# A helical minibinder for a Blautia WXG100 protein

The target is a WXG100 family type VII secretion target from Blautia, possibly one domain of it.

Target sequence: MNAIEFDFRQAKQQAESLDDLASRLESMAANEFRDVMQNLSGHWKGENAVSYFQKGARLENELVRTVKEIHKTAESIRVTAKKVYDAEMYAKRLAEERSFRSGGGSSGGGGSSRSW

Starting binder, 65 residues: MTRKEARKKFEEKLNSSKGLSELDKIIFELVFDKAEKIFNEDDPEDIDLMVLLLDPLFIKHFIKN

Predicted structure:
């Protein structure tokens, strides 16, 4: 596996790790958090209870939003990594073709001079 | 309790827990950071309510058994 393929594989692994993070966070927010809140709602009353449940609901909403943002980040990583991979593989193939045609020498072109 | 005391409490529990993945640690930090912004960090009674919410959540999610 060349360096370009290794970097692409690593980026995909990072995106997978982010999706795993989002899935665990979603389970907490959708299931465990709600269970904790429901268990208390029948046994606790008063001003502190109202504040607790209002802030708990806000926290749940923030966690759900965060799950979506993490999934979007994972997808952005995948899209960007693919674009970079494709561009680098194309550039590598082009460079190999030029090196082959010029006998593999180190002479390269740039600007108005071919000796640079 | 103060915000710093609450954070230290959960960090010590997290560091003493066996078998937690790096993802588990990241999840805790995300949840705690979000909670701090919602509960009034300058009000120790409000931080007590935050701990009341987070304690059973920590046990339920991070403690295996």
């Amino acid at each position: 596996m060349n360096a370009i393929e290794f970097d692409f594989r690593q980026a995909k692994q990072q995106a997978e790790s982010l999706d795993d993070l989002a899935s665990r966070l979603e389970s907490m927010a959708a299931n465990e958090f709600r269970d904790v809140m429901q268990n208390l709602s029948g046994h606790w009353k008063g001003e502190n209870a109202v504040s607790y449940f209002q802030k708990g609901a806000r926290l749940e909403n923030e966690l759900v939003r965060t799950v979506k943002e993490i999934h979007k980040t994972a997808e952005s990583i995948r899209v960007t990594a693919k674009k970079v991979y494709d561009a680098e593989m194309y550039a590598k193939r082009l460079a190999e073709e030029r090196s082959f045609r010029s006998g593999g020498g180190s002479s390269g072109g740039g600007g108005s001079s071919r000796s640079w | 309790m103060t915000r710093k005391e609450a954070r230290k409490k959960f960090e010590e529990k997290l560091n003493s827990s066996k078998g937690l993945s790096e993802l588990d640690k990241i999840i805790f930090e995300l949840v705690f950071d979000k909670a701090e912004k919602i509960f009034n960090e300058d009000d120790p009674e409000d931080i007590d309510l935050m701990v009341l919410l987070l304690d059973p959540l920590f046990i339920k999610h991070f403690i295996k058994n």

The site is largely helical. It has hydrophobic target residues such as L21, M28, F33, V36 and L59, charged ones such as R24, E32, D35 and K55, and a loop carrying W44. The binder meets it mainly with helices 2 and 3. All structures and binding outcomes here are computed, not measured.

Mutations are always in the binder. Each design is built on, and compared with, the best design so far. Mutations come in pairs, so neither partner can take sole credit or blame.

## The hydrophobic face

I27→L + P56→V is predicted to bind about as well as the starting design. On helix 2, the leucine keeps target R24 and M28 and trades L21 for L25. On helix 3, valine touches target V36 as proline did. Both swaps stay nonpolar and similar in size, which may explain the tolerance. The starting design stays.

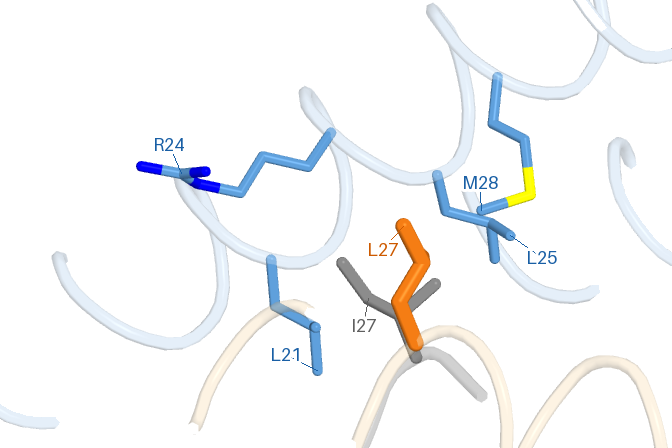
I27→L beside target L21, R24, L25 and M28, with the old side chain gray, the new one orange and target residues blue. Throughout, dashed lines are the polar contacts of just the one model drawn; only those that persist from model to model count as bonds in the text.

I26→W + L53→W is expected to be a weaker binder. Position 26 switches from target L21 to L18. The tryptophan at 53 keeps target F33 and Y52 and adds V36, M37 and G56, but binder L49 and L52 lose target W44. The large rings may gain their reach at their neighbors' expense.

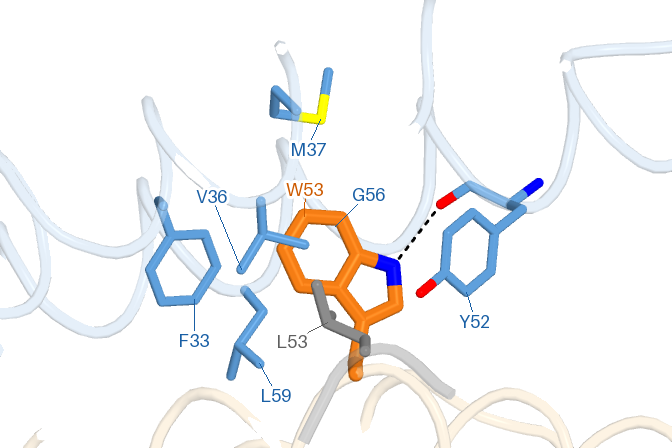
L53→W among target F33, V36, M37 and Y52.

With L53→F + L57→M, predicted binding is also weaker. Phenylalanine adds target V36, M37 and L59, while methionine keeps M28 and F33 but loses E32. Binder L52 leaves target Y52. Touching more residues from position 53 does not ensure a better fit.

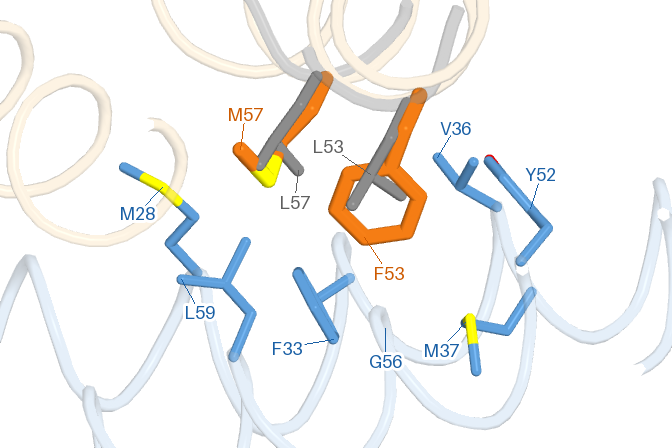
L53→F + L57→M near target M28, F33, V36 and M37.

L23→F + L57→F is predicted to bind more weakly. Position 23, on helix 2, still touches only target L21, and 57 keeps M28 and F33 but loses E32. Neither ring finds a new partner for its extra bulk.

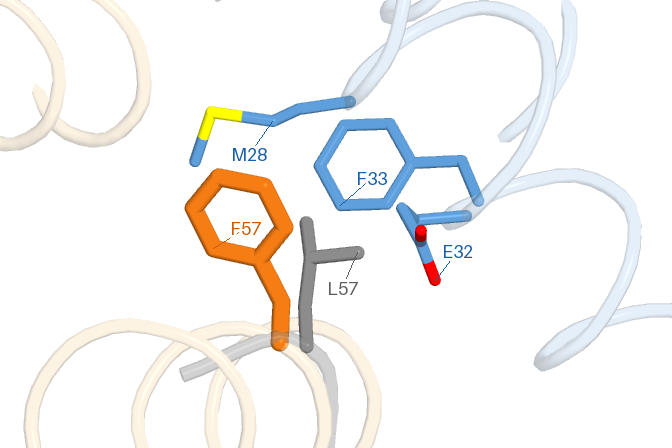
L57→F beside target M28, E32 and F33.

L23→W + F39→E is expected to be a weaker binder. Tryptophan keeps target L21. In the binder's loop, F39 lay against target K55, but glutamate finds no steady partner despite its opposite charge. The pose shifts: binder D42 gains a salt bridge to target R58, while contacts with target W44 and F33 are lost.

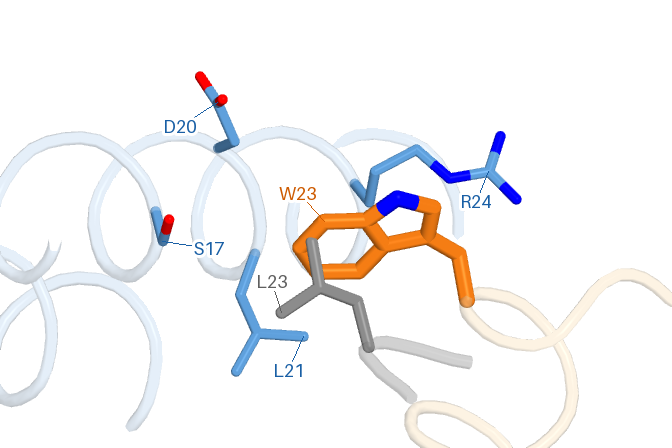
L23→W near target S17, D20, L21 and R24.

## Along helix 3 and across to helix 2

L49→A + H61→L is predicted to bind much more tightly. Binder L49 rested against target W44; alanine keeps that contact, adds Y52 and makes a backbone hydrogen bond to W44. Binder L53 gains target L40 and W44, although binder L52 loses contacts. The smaller side chain plausibly lets helix 3 settle closer to the target's loop. At 61, leucine keeps target M28 but gives up histidine's hydrogen bond to E32. This becomes the best design so far, and both mutations carry forward.

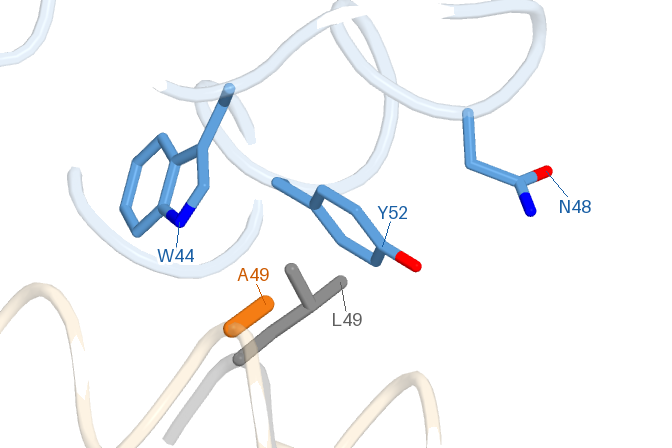
L49→A beside target W44, N48 and Y52.

E45→L + L57→K is expected to be a far weaker binder, and no reliable pose emerges. E45 only grazed target N48 and Y52, whereas L57 sat among M28, E32, F33 and V36. Placing a charge in that mostly nonpolar patch is the likelier problem.

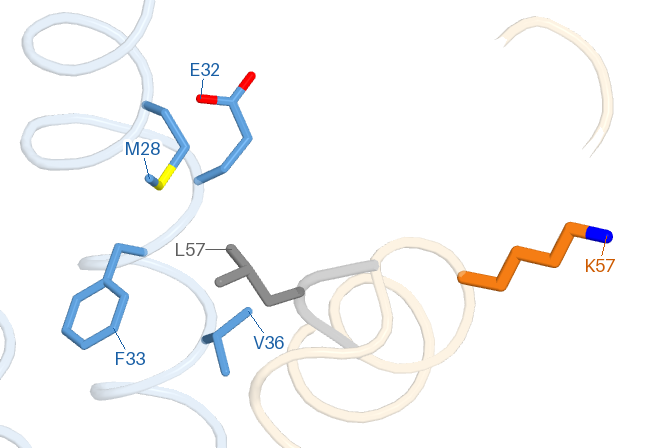
L57→K, laid onto the earlier design's pose, with target M28, E32, F33 and V36.

For L23→M + F39→Q, predicted binding is much weaker. Methionine keeps target L21 but loses R24, and glutamine only brushes K55. Binder A49 loses both its packing and its hydrogen bond with target W44. The F39 ring may suit the hydrocarbon stem of K55 better than a polar group does.

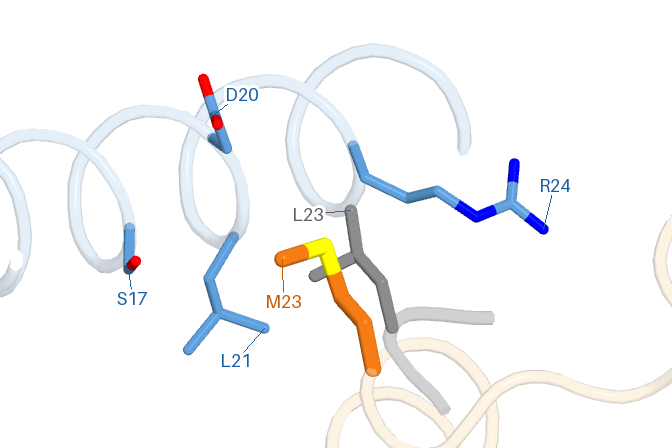
L23→M near target L21 and R24.

L23→I + L57→T is predicted to bind more weakly. Isoleucine preserves the contacts with target L21 and R24. Threonine, shorter and more polar than leucine, keeps M28 and F33 but loses E32 and V36, suggesting an underfilled patch. Binder A49 and L53 also leave target W44.

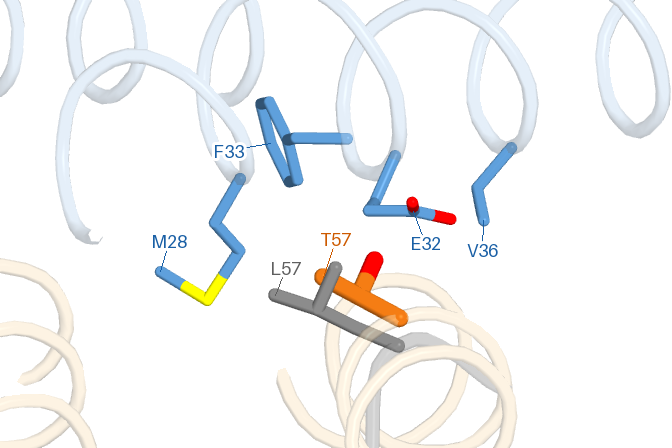
L57→T beside target M28, E32, F33 and V36.

## Charged borders and helix 2

I38→W + K60→W is expected to be a much weaker binder, with no dependable placement on the target. On helix 2, I38 fitted against target K55, R58 and L59. On helix 3, K60 lay along target E32, D35 and V36. Tryptophan may crowd either site, and at 60 it removes a positive charge beside two acids.

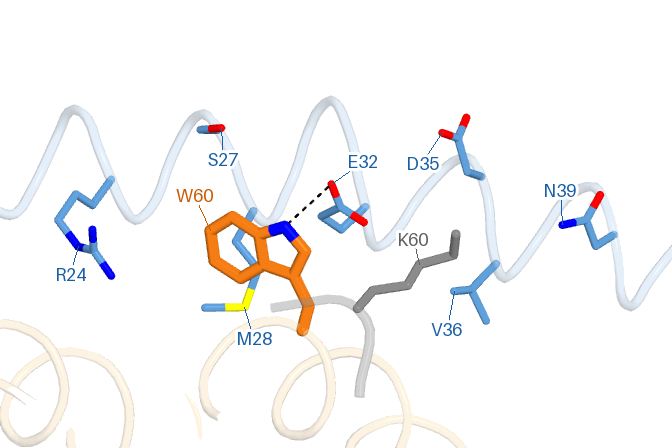
K60→W near target E32, D35 and V36.

Predicted binding is far weaker for L23→M + K60→I. Methionine here retains target L21 and R24 and adds S17. Isoleucine keeps only E32, losing D35 and V36, and binder A49 separates from target W44. Lysine's length and charge probably suit this acidic border better.

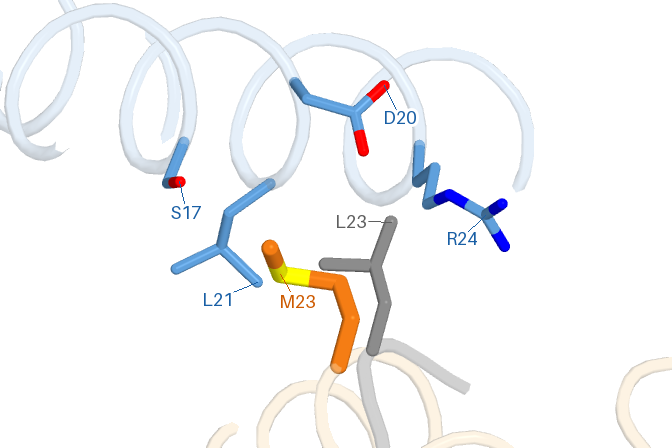
L23→M with target S17, D20, L21 and R24.

I38→Y + L57→M is predicted to bind much more weakly and yields no trustworthy pose. Methionine at 57 still allowed a pose in an earlier design, so suspicion leans toward the tyrosine. Like tryptophan, it may be too large for isoleucine's place against target K55, R58 and L59.

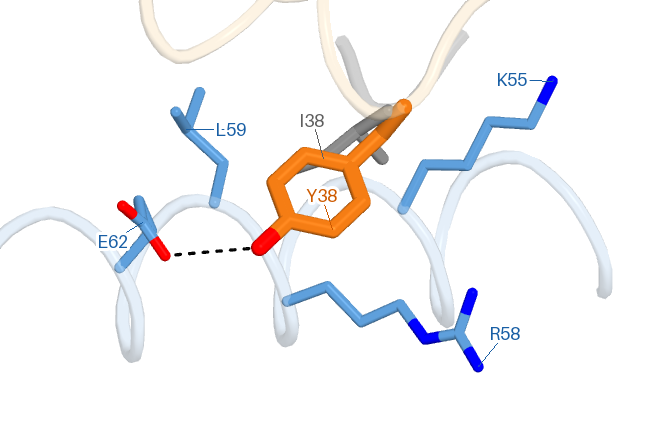
I38→Y beside target K55, R58, L59 and E62.

F39→K + P56→I is expected to be a far weaker binder, again without a convincing pose. F39 touched target K55, and P56 touched target V36. Lysine would put like charges together, although the added bulk at 56 could also matter.

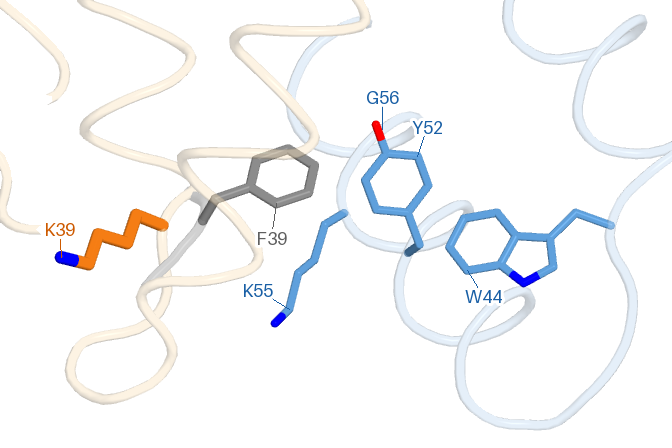
F39→K near target W44, Y52 and K55.

L30→I + V31→A is predicted to bind more tightly. L30 only skimmed target T66 and I70, whereas isoleucine rests against L25. Alanine exchanges valine's packing against target L63 for light contact with M28, L59 and L63. Trimming 31 may give helix 2 room to seat 30. The gain comes even though binder I27 loses target L21 and binder K34 loses its salt bridge to target E62. Both mutations join the best design so far.

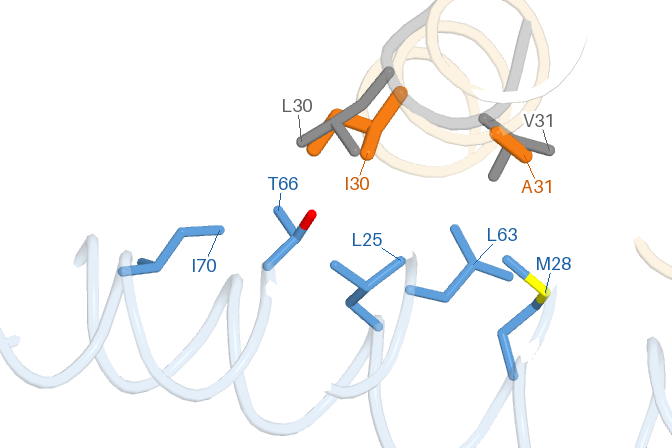
L30→I + V31→A among target L25, M28, L63, T66 and I70.

## Around target L21, L25 and V36

With I27→M + P56→Q, the binder is predicted to bind much more weakly. Methionine keeps target R24 and L25 but loses M28, and binder I30 leaves target L25. Glutamine still touches target V36, but binder L53 loses V36 and M37. Longer, flexible side chains may unsettle the packing around them.

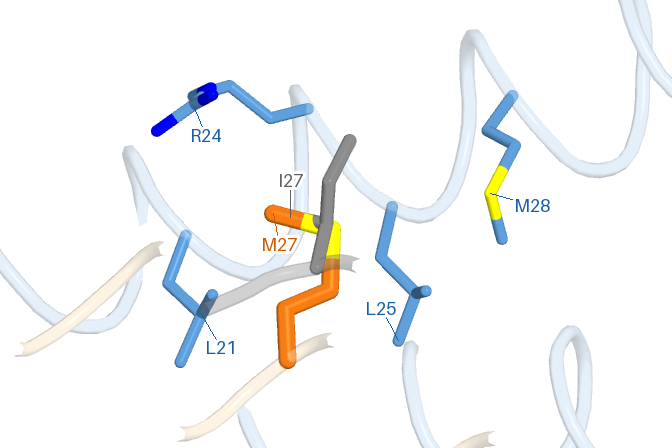
I27→M beside target L21, R24, L25 and M28.

L23→V + I63→E leaves predicted binding essentially unchanged. Valine keeps target L21 and R24, and position 63 has no steady target contact before or after. Binder K34 regains its salt bridge to target E62, while binder A49 loses its hydrogen bond to target W44. Neither mutation is kept.

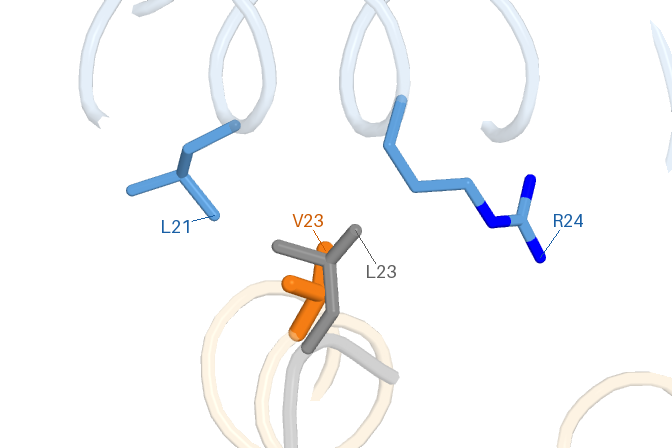
L23→V against target L21 and R24.

L53→I + L54→I is expected to be a weaker binder. At 53, isoleucine retains target F33, M37 and W44 but loses V36 and L40, and binder A49's hydrogen bond disappears. Position 54 has no steady target contact in either form. Branching nearer the backbone may fit site 53 less well.

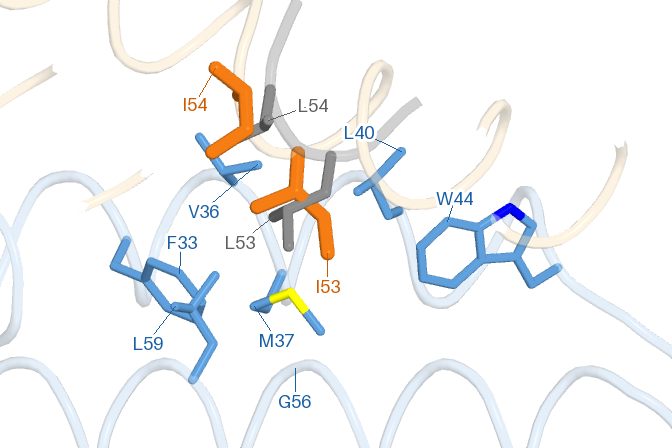
L53→I + L54→I near target F33, V36, M37, L40 and W44.

## What the target asks of a binder

The best design overall carries L30→I + V31→A + L49→A + H61→L. It is predicted to bind much more tightly than the start, with a confidently modelled interface.

Final sequence: MTRKEARKKFEEKLNSSKGLSELDKIIFEIAFDKAEKIFNEDDPEDIDAMVLLLDPLFIKLFIKN

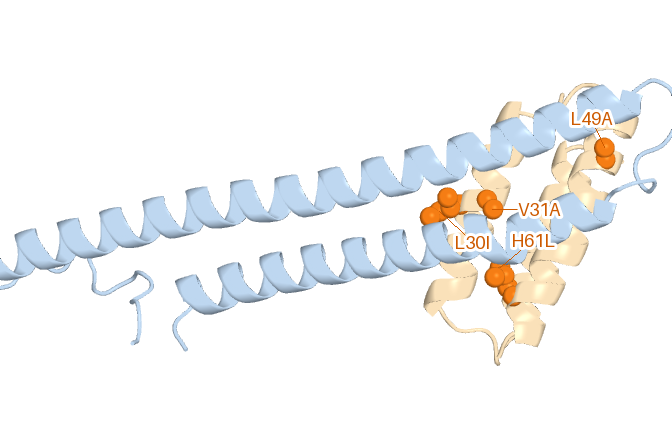
The final complex, with the target pale blue, the binder pale orange and side chains that differ from the start as orange spheres.

The predictions favor mid-sized aliphatic side chains at the center. Binder L53 and L57 cover the target patch of M28, F33, V36, M37 and L40. Binder L23, I26, I27 and I30 line target L21 through M28, and binder I38 meets target K55, R58 and L59. Small side chains are favored at binder 49, whose backbone bonds to target W44, and at 31, each alongside its partner mutation, H61→L and L30→I respectively.

At the borders, the predictions favor binder F39 against target K55, and complementary charges: binder D24, D46, K60 and K64 pair with target R24, K55, D35 and E32, respectively.

Although only pairs were compared, the predictions argue against aromatic rings at 23, 26, 38, 53, 57 and 60, polar or charged replacements at 39 and 57, and giving up the lysine at 60.